# Shaping a minibinder for a Limnobacter glycosyl transferase

How does a small protein grip a surface that mixes exposed backbone, oily side chains and charges? Backbone needs aligned hydrogen-bond partners, oily groups need cover, and charges need compensation for any water they lose. Our target, a glycosyl transferase family 1 domain-containing protein from Limnobacter, poses all three problems.

Target sequence: MSRVHPKKGVVELVRAWSKVSSLTHVLRIVGPDEGGHSHEVSELIRELGVSESVELVGPRYDRERVSEYLNADVFVLPTYSENFGLVVAEALSYGIPVITTKGAPWEALAQHKCGWWVDVGEQSLVDVLPLALSLSDDERVEMGRRAKNLASSFNWNFIADQTLGFYNSVLQHGHEKTK

Starting binder, 68 residues long: MPLYRLTLVERPDGSAWDVYVSNSDGDRLLRIEVRGRNLSPEEAARLALDLARRFFGLDRSAFDIVVE

The predicted pose of the binder on its target:
Amino acid sequence: MSRVHPKKGVVELVRAWSKVSSLTHVLRIVGPDEGGHSHEVSELIRELGVSESVELVGPRYDRERVSEYLNADVFVLPTYSENFGLVVAEALSYGIPVITTKGAPWEALAQHKCGWWVDVGEQSLVDVLPLALSLSDDERVEMGRRAKNLASSFNWNFIADQTLGFYNSVLQHGHEKTK
Amino acid sequence: MPLYRLTLVERPDGSAWDVYVSNSDGDRLLRIEVRGRNLSPEEAARLALDLARRFFGLDRSAFDIVVE
């Protein structure tokens, strides 16, 4: 059984999931409840009739967090806007193919063929999920190898300056001021 | 409960700290270069955490902090 690990844009992801109608995969929503949002998501899951394939799991730490990544077939960050998306780097470090949106600075996913970098919104998720979920085991393993290579070879550099603060935090490789 | 580890490594000439963010298995995800002369570990951690709040949306509770 396969898992998807979203963090933001969960409503859009659940709606997209309901339209994809997977028989072989489970969407696991992992993370803390932010402002009661989990109640809203639970109601949506019931209304869309996807309770058998969507699980709200709550936060995971340490070994359980590693296990969530390693047991996942694909990681999804369906965000509207993200300055960096540290969870994407984390998923890549465990060799997991990633879906995220152009709201996050992860064009490298497409460039290095270790995931998908799609437009923000439900429809883009509807379009991409079948592609990710239909990967053979061999295809997923190879994509995961490319993900690990990207994570290990990509030098993310952030700068904090005692005198100048963060307005001089010029990001290399994965971050630009135009964010 | 922390999600990540910050490992603070002072440069020998005292000009900066290299602060590594690691996953639960110790794999380094990124580096924060904290620039400032002769910063204490506490000062370097504070600057790194300020950056983490700004760019990652994470506060102190998300990190286990270790000085090397």
């Amino acid at each position: 059984m396969s898992r998807v690990h979203p963090k933001k844009g969960v409503v859009e992801l659940v709606r997209a999931w309901s339209k994809v109608s997977s028989l072989t995969h489970v969407l696991r929503i992992v993370g803390p409840d932010e402002g009661g949002h989990s109640h809203e998501v639970s109601e949506l899951i019931r209304e869309l009739g996807v309770s058998e394939s969507v699980e709200l799991v709550g936060p995971r730490y340490d070994r359980e967090r590693v296990s969530e990544y390693l047991n996942a077939d694909v990681f999804v960050l369906p965000t509207y806007s993200e300055n960096f998306g540290l969870v994407v780097a984390e998923a890549l470090s465990y060799g997991i193919p990633v879906i995220t949106t152009k709201g996050a600075p992860w064009e490298a996913l497409a460039q290095h063929k270790c995931g998908w970098w799609v437009d923000v919104g439900e429809q883009s998720l509807v379009d991409v999920l079948p592609l990710a979920l239909s990967l053979s085991d061999d295809e997923r393993v190879e994509m995961g190898r490319r993900a690990k290579n990207l994570a290990s070879s990509f030098n993310w550099n952030f700068i904090a300056d005692q005198t100048l603060g963060f307005y001089n935090s010029v990001l290399q490789h994965g971050h630009e001021k135009t964010k | 409960m922390p999600l990540y580890r910050l490992t603070l490594v002072e440069r020998p000439d005292g000009s900066a700290w290299d602060v590594y963010v690691s996953n639960s298995d110790g794999d380094r995800l990124l580096r924060i270069e904290v620039r400032g002369r002769n910063l204490s570990p506490e000062e370097a951690a504070r600057l790194a955490l300020d950056l983490a709040r700004r760019f990652f949306g994470l506060d102190r509770s998300a990190f286990d902090i270790v000085v090397e």

All structures and binding outcomes here are computed rather than measured. Each design alters the template, meaning the best binder so far.

## Ser24→Val

Does Ser24→Val reduce binding to the target?

Result: No, it increases predicted binding. In this binder loop, serine touches the target's Asp62. Valine also reaches target Val66, taking over that contact from binder Asp25, and its branched hydrocarbon may suit this nonpolar neighbor better. Elsewhere, binder Asp50 gains a hydrogen bond to target Tyr167. This design becomes the template.

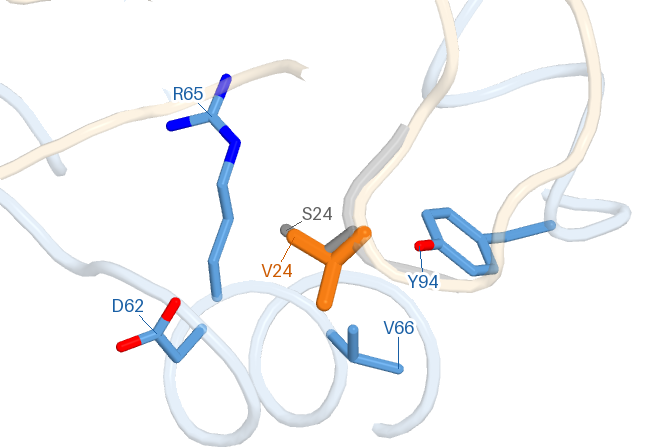
Ser24→Val beside Asp62, Arg65, Val66 and Tyr94, with the old side chain gray, the new one orange and these target residues blue. In every panel, a dashed line is a polar contact in that particular model; only those that persist from model to model count as bonds in the text.

## Tyr4→Asp

Tyr4→Asp: good idea or bad idea for binding?

Result: Bad idea; predicted binding drops sharply. Tyrosine, on the binder's first strand, hydrogen-bonds to target Arg65 and Glu90 and rests against Leu86. The variant cannot be placed reliably. Aspartate is probably too short to replace these contacts, and Glu90 may repel it.

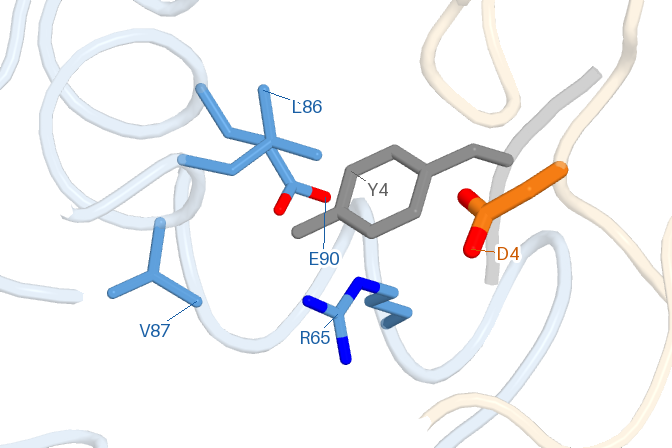
Tyr4→Asp overlaid on the template's pose, near target Arg65, Leu86 and Glu90.

## Arg35→Met

What does Arg35→Met do to binding?

Result: It severely impairs predicted binding. Arginine, on the binder's third strand, lies against target Ile159 and Asp161 while its backbone bonds to Ala160 and Gln162. No dependable bound arrangement emerges with methionine, perhaps because positive charge near Asp161 helps align the strand.

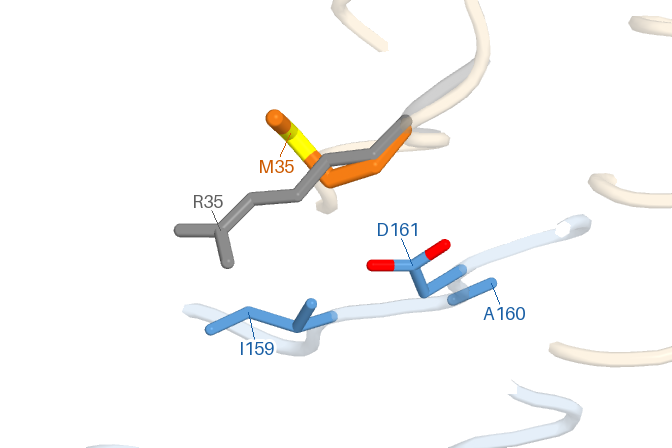
Arg35→Met overlaid on the template's pose, near target Ile159, Ala160 and Asp161.

## Tyr4→Leu and Asp50→Trp

Would adopting Tyr4→Leu and Asp50→Trp improve our binder?

Result: No, a large setback is predicted. Leucine cannot make tyrosine's hydrogen bonds to target Arg65 and Glu90, while bulky tryptophan replaces the binder helix residue that bonds to target Tyr167. The variant's placement is uncertain, and either change could be responsible.

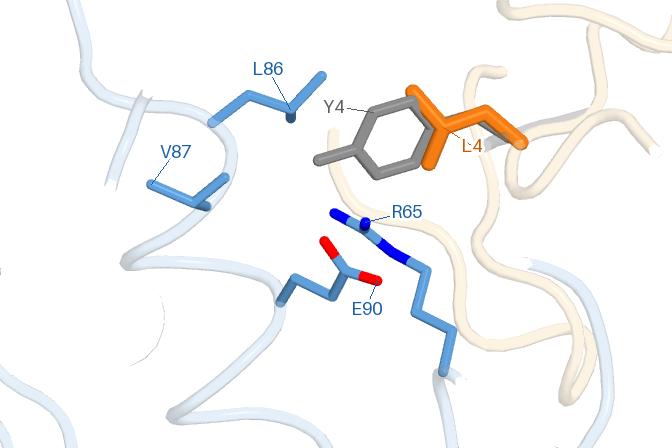
Tyr4→Leu overlaid on the template's pose, near target Arg65, Leu86 and Glu90.

## Arg31→Met

Is Arg31→Met likely to hurt the interaction?

Result: Yes, it is predicted to hurt. This third-strand position keeps its backbone bonds to target Trp156 and Phe158 but loses a hydrogen bond to Asn157. Methionine's side chain has no donor, which plausibly explains the decline despite a new contact between binder Phe55 and target Asn168.

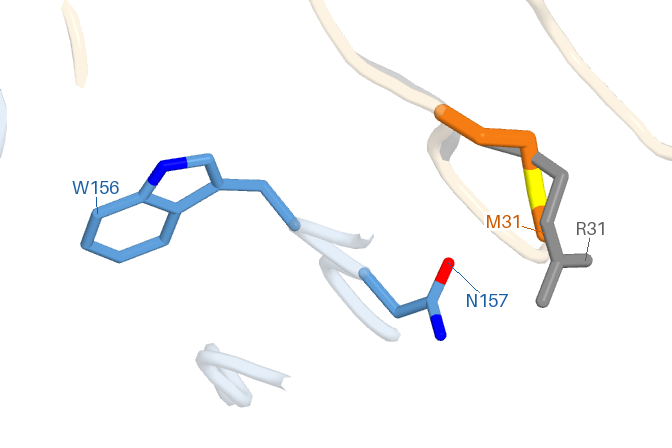
Arg31→Met beside target Trp156 and Asn157.

## Met1→Leu

Does Met1→Leu weaken binding?

Result: Yes, predicted binding is much weaker. At the binder's tip, leucine settles against target Tyr61, which the template's methionine only grazes. However, binder Asn23 loses its hydrogen bond to target Tyr94, and binder Val24 leaves target Asp62 and Val66. The local gain may come at the price of shifting that loop.

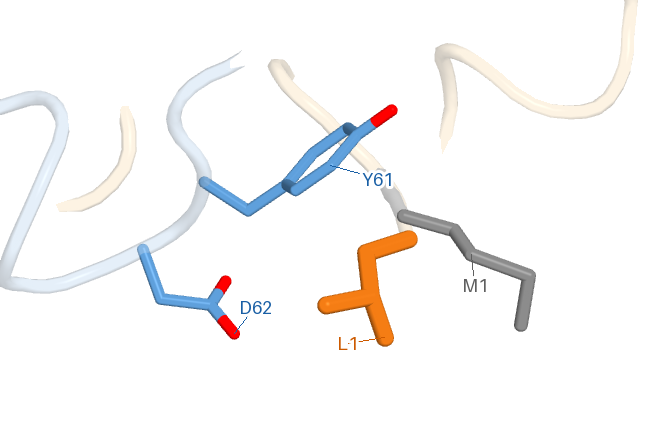
Met1→Leu beside target Tyr61 and Asp62.

## Glu33→Lys and Leu51→Ala

Is Glu33→Lys with Leu51→Ala a good idea or a bad one?

Result: A bad one; modelled binding drops. Lysine preserves the third strand's backbone bonds to target Phe158 and Ala160. In the binder's helix, alanine loses leucine's packing against those same residues, retaining only Tyr167. Binder Leu30 and Phe56 also lose touch with target Trp156 and Leu86, respectively. Thinner hydrophobic packing is a plausible cause, though the charge reversal may contribute.

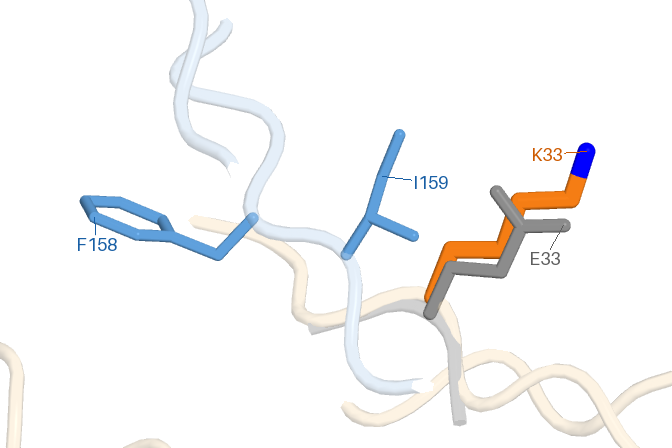
Glu33→Lys beside target Phe158 and Ile159.

## Asn23→Phe

How does Asn23→Phe affect binding?

Result: It greatly impairs predicted binding. This binder loop asparagine hydrogen-bonds to target Ser93 and Tyr94. Phenylalanine's ring cannot replace those bonds and may crowd the target's helix, which could explain why no convincing complex emerges.

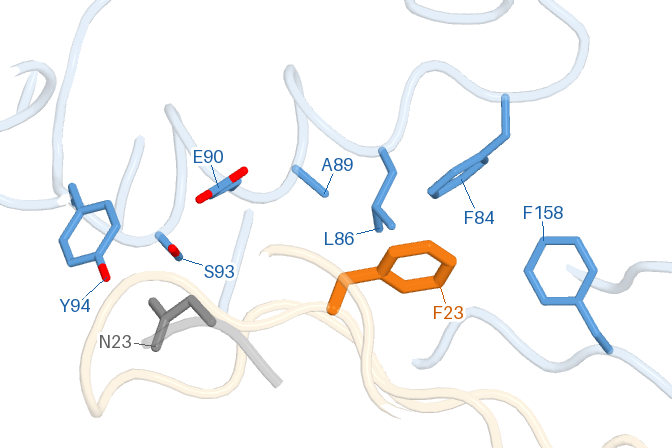
Asn23→Phe overlaid on the template's pose, near target Glu90, Ser93 and Tyr94.

## Leu30→Phe

Would swapping the template for the Leu30→Phe variant improve binding?

Result: No, the prediction is a major setback. Leucine, on the third strand, nestles among target Phe84, Trp156 and Phe158. Another aromatic ring might seem at home there, yet the binder's position becomes uncertain. The space may be too tight for a larger, rigid group.

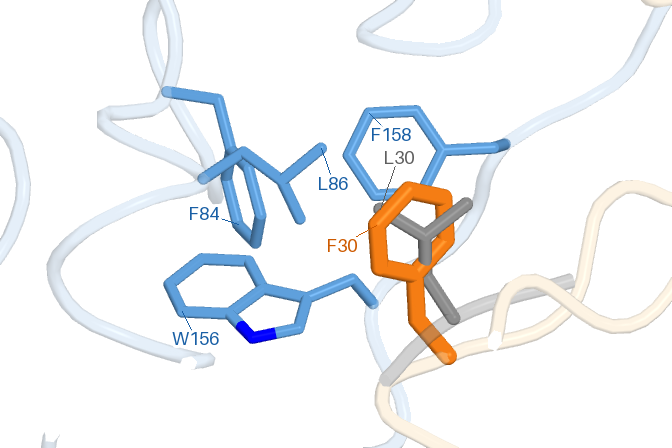
Leu30→Phe beside target Phe84, Leu86, Trp156 and Phe158.

## Val34→Leu

Should we expect Val34→Leu to hurt the interaction?

Result: Yes, the computed interaction weakens. Both side chains merely brush target Ala160 from the third strand. Binder Asp25 gains a hydrogen bond to target Tyr94, and a backbone bond to target Asn83 passes from binder Arg54 to Phe55. These contacts do not explain the loss.

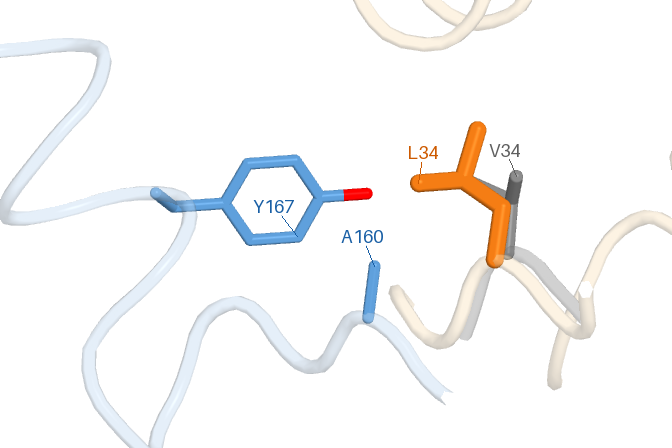
Val34→Leu beside target Ala160 and Tyr167.

## Pro2→Ser

Does Pro2→Ser reduce binding?

Result: No, predicted binding roughly holds. Proline, in the binder's opening loop, skims target Tyr61, whereas serine hydrogen-bonds to Asp62 through backbone and side chain. Binder Gly57 gains a backbone bond to target Arg3, but binder Asn23 loses its bond to target Tyr94. The gains and loss may cancel, and the template keeps proline.

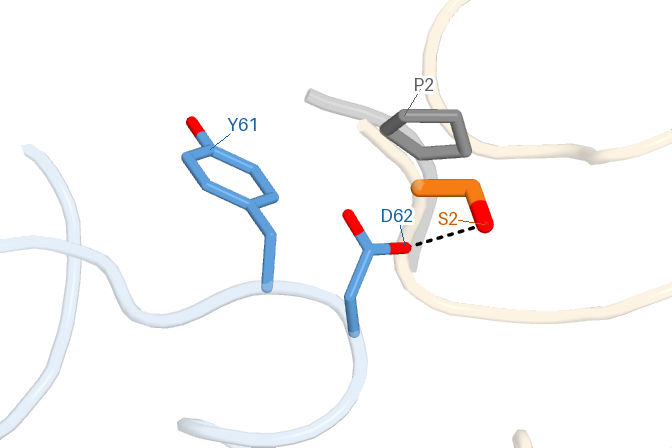
Pro2→Ser beside target Tyr61 and Asp62.

## Val24→Ser and Arg31→Glu

Val24→Ser plus Arg31→Glu: good or bad for binding?

Result: Bad; predicted affinity falls steeply. Serine gives up valine's contact with target Val66. Glutamate keeps the backbone pairing but loses the bond to target Asn157, and binder Asp50 loses its bond to target Tyr167. New packing by binder Asp25, Leu30 and Leu51 apparently cannot compensate. Earlier designs suggest that both changes could contribute.

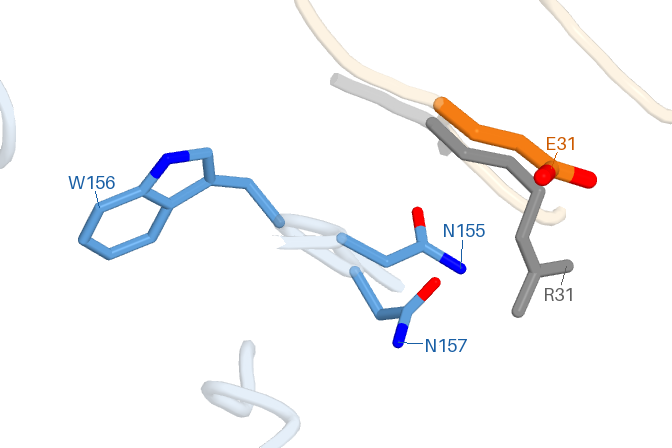
Arg31→Glu beside target Asn155, Trp156 and Asn157.

## Met1→Lys and Phe55→Tyr

What do Met1→Lys and Phe55→Tyr do to binding?

Result: They enhance predicted binding. Where methionine hardly reaches target Tyr61, lysine lies against it and forms a salt bridge with Asp62. In the binder's helix, tyrosine keeps phenylalanine's contact with target Phe158 and trades Tyr167 for Asn83, a polar neighbor that may suit its hydroxyl. Binder Asp50 and Leu51 switch from target Tyr167 to Phe166, while binder Leu30 loses target Trp156. Neither change can be credited alone, and both join Val24 in the template.

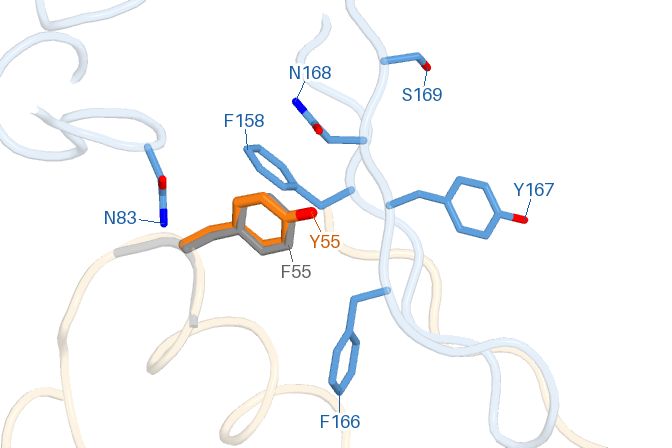
Phe55→Tyr beside target Asn83, Phe158, Phe166 and Tyr167.

## Leu58→Trp

Would Leu58→Trp improve on this template?

Result: No, it is a large predicted setback. Either residue in this binder loop makes only glancing contact with target Leu86, so the contacts leave the drop unexplained.

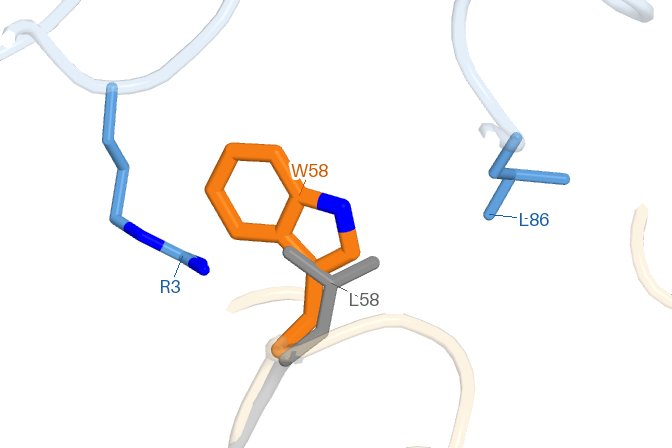
Leu58→Trp beside target Arg3 and Leu86.

## Lys1→Arg

Is Lys1→Arg likely to harm the interaction?

Result: Yes, the predicted harm is severe. Lysine touches target Tyr61 and pairs with Asp62. Arginine keeps the charge but yields no trustworthy placement. Its broad, flat tip may fit poorly where lysine's compact one sits.

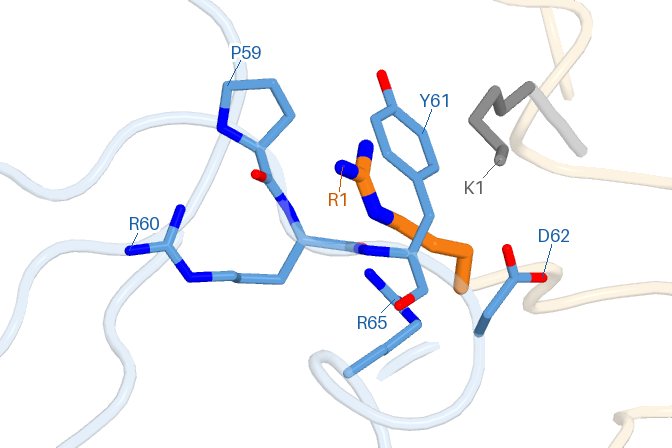
Lys1→Arg overlaid on the template's pose, near target Tyr61, Asp62 and Arg65.

## Val24→His

Does Val24→His reduce binding to the target?

Result: Yes, it greatly reduces predicted binding. Histidine touches target Asp62 and Val66 just as valine does, so the contacts offer no explanation. Since serine also trails valine, this loop position may prefer a compact, nonpolar group.

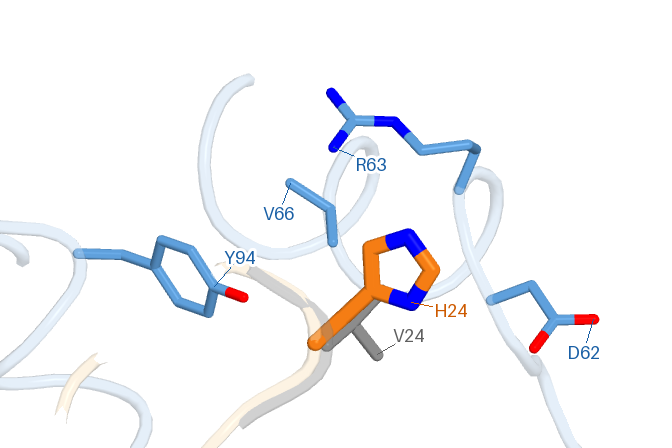
Val24→His beside target Asp62, Arg63, Val66 and Tyr94.

## What this target wants

The best design carries Met1→Lys, Ser24→Val and Phe55→Tyr. Its interface is modelled with confidence, and it is predicted to bind far better than the starting binder.

Final sequence: KPLYRLTLVERPDGSAWDVYVSNVDGDRLLRIEVRGRNLSPEEAARLALDLARRYFGLDRSAFDIVVE

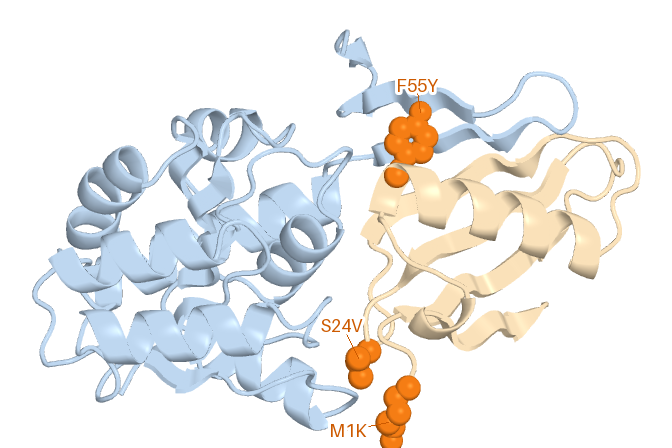
The final complex, with the target pale blue, the binder pale orange and the side chains changed from the start as orange spheres.

The predictions favor a binder strand whose positions 31, 33 and 35 pair with the target's backbone from Trp156 to Gln162. Side chains appear to matter there too, with arginine preferred at 31 beside target Asn157 and at 35 beside target Asp161. Around target Phe84 and Phe158, they favor fitted hydrophobic cover from binder Leu30, Leu51, Tyr55 and Phe56.

Along the target's helices and adjoining loop, they favor hydrogen bonds from binder Tyr4 and Asn23, a compact nonpolar residue at 24, and lysine at 1 beside target Asp62. They discourage removing those polar contacts or adding bulk at binder positions 30, 34 and 58, even where the residue scarcely meets the target.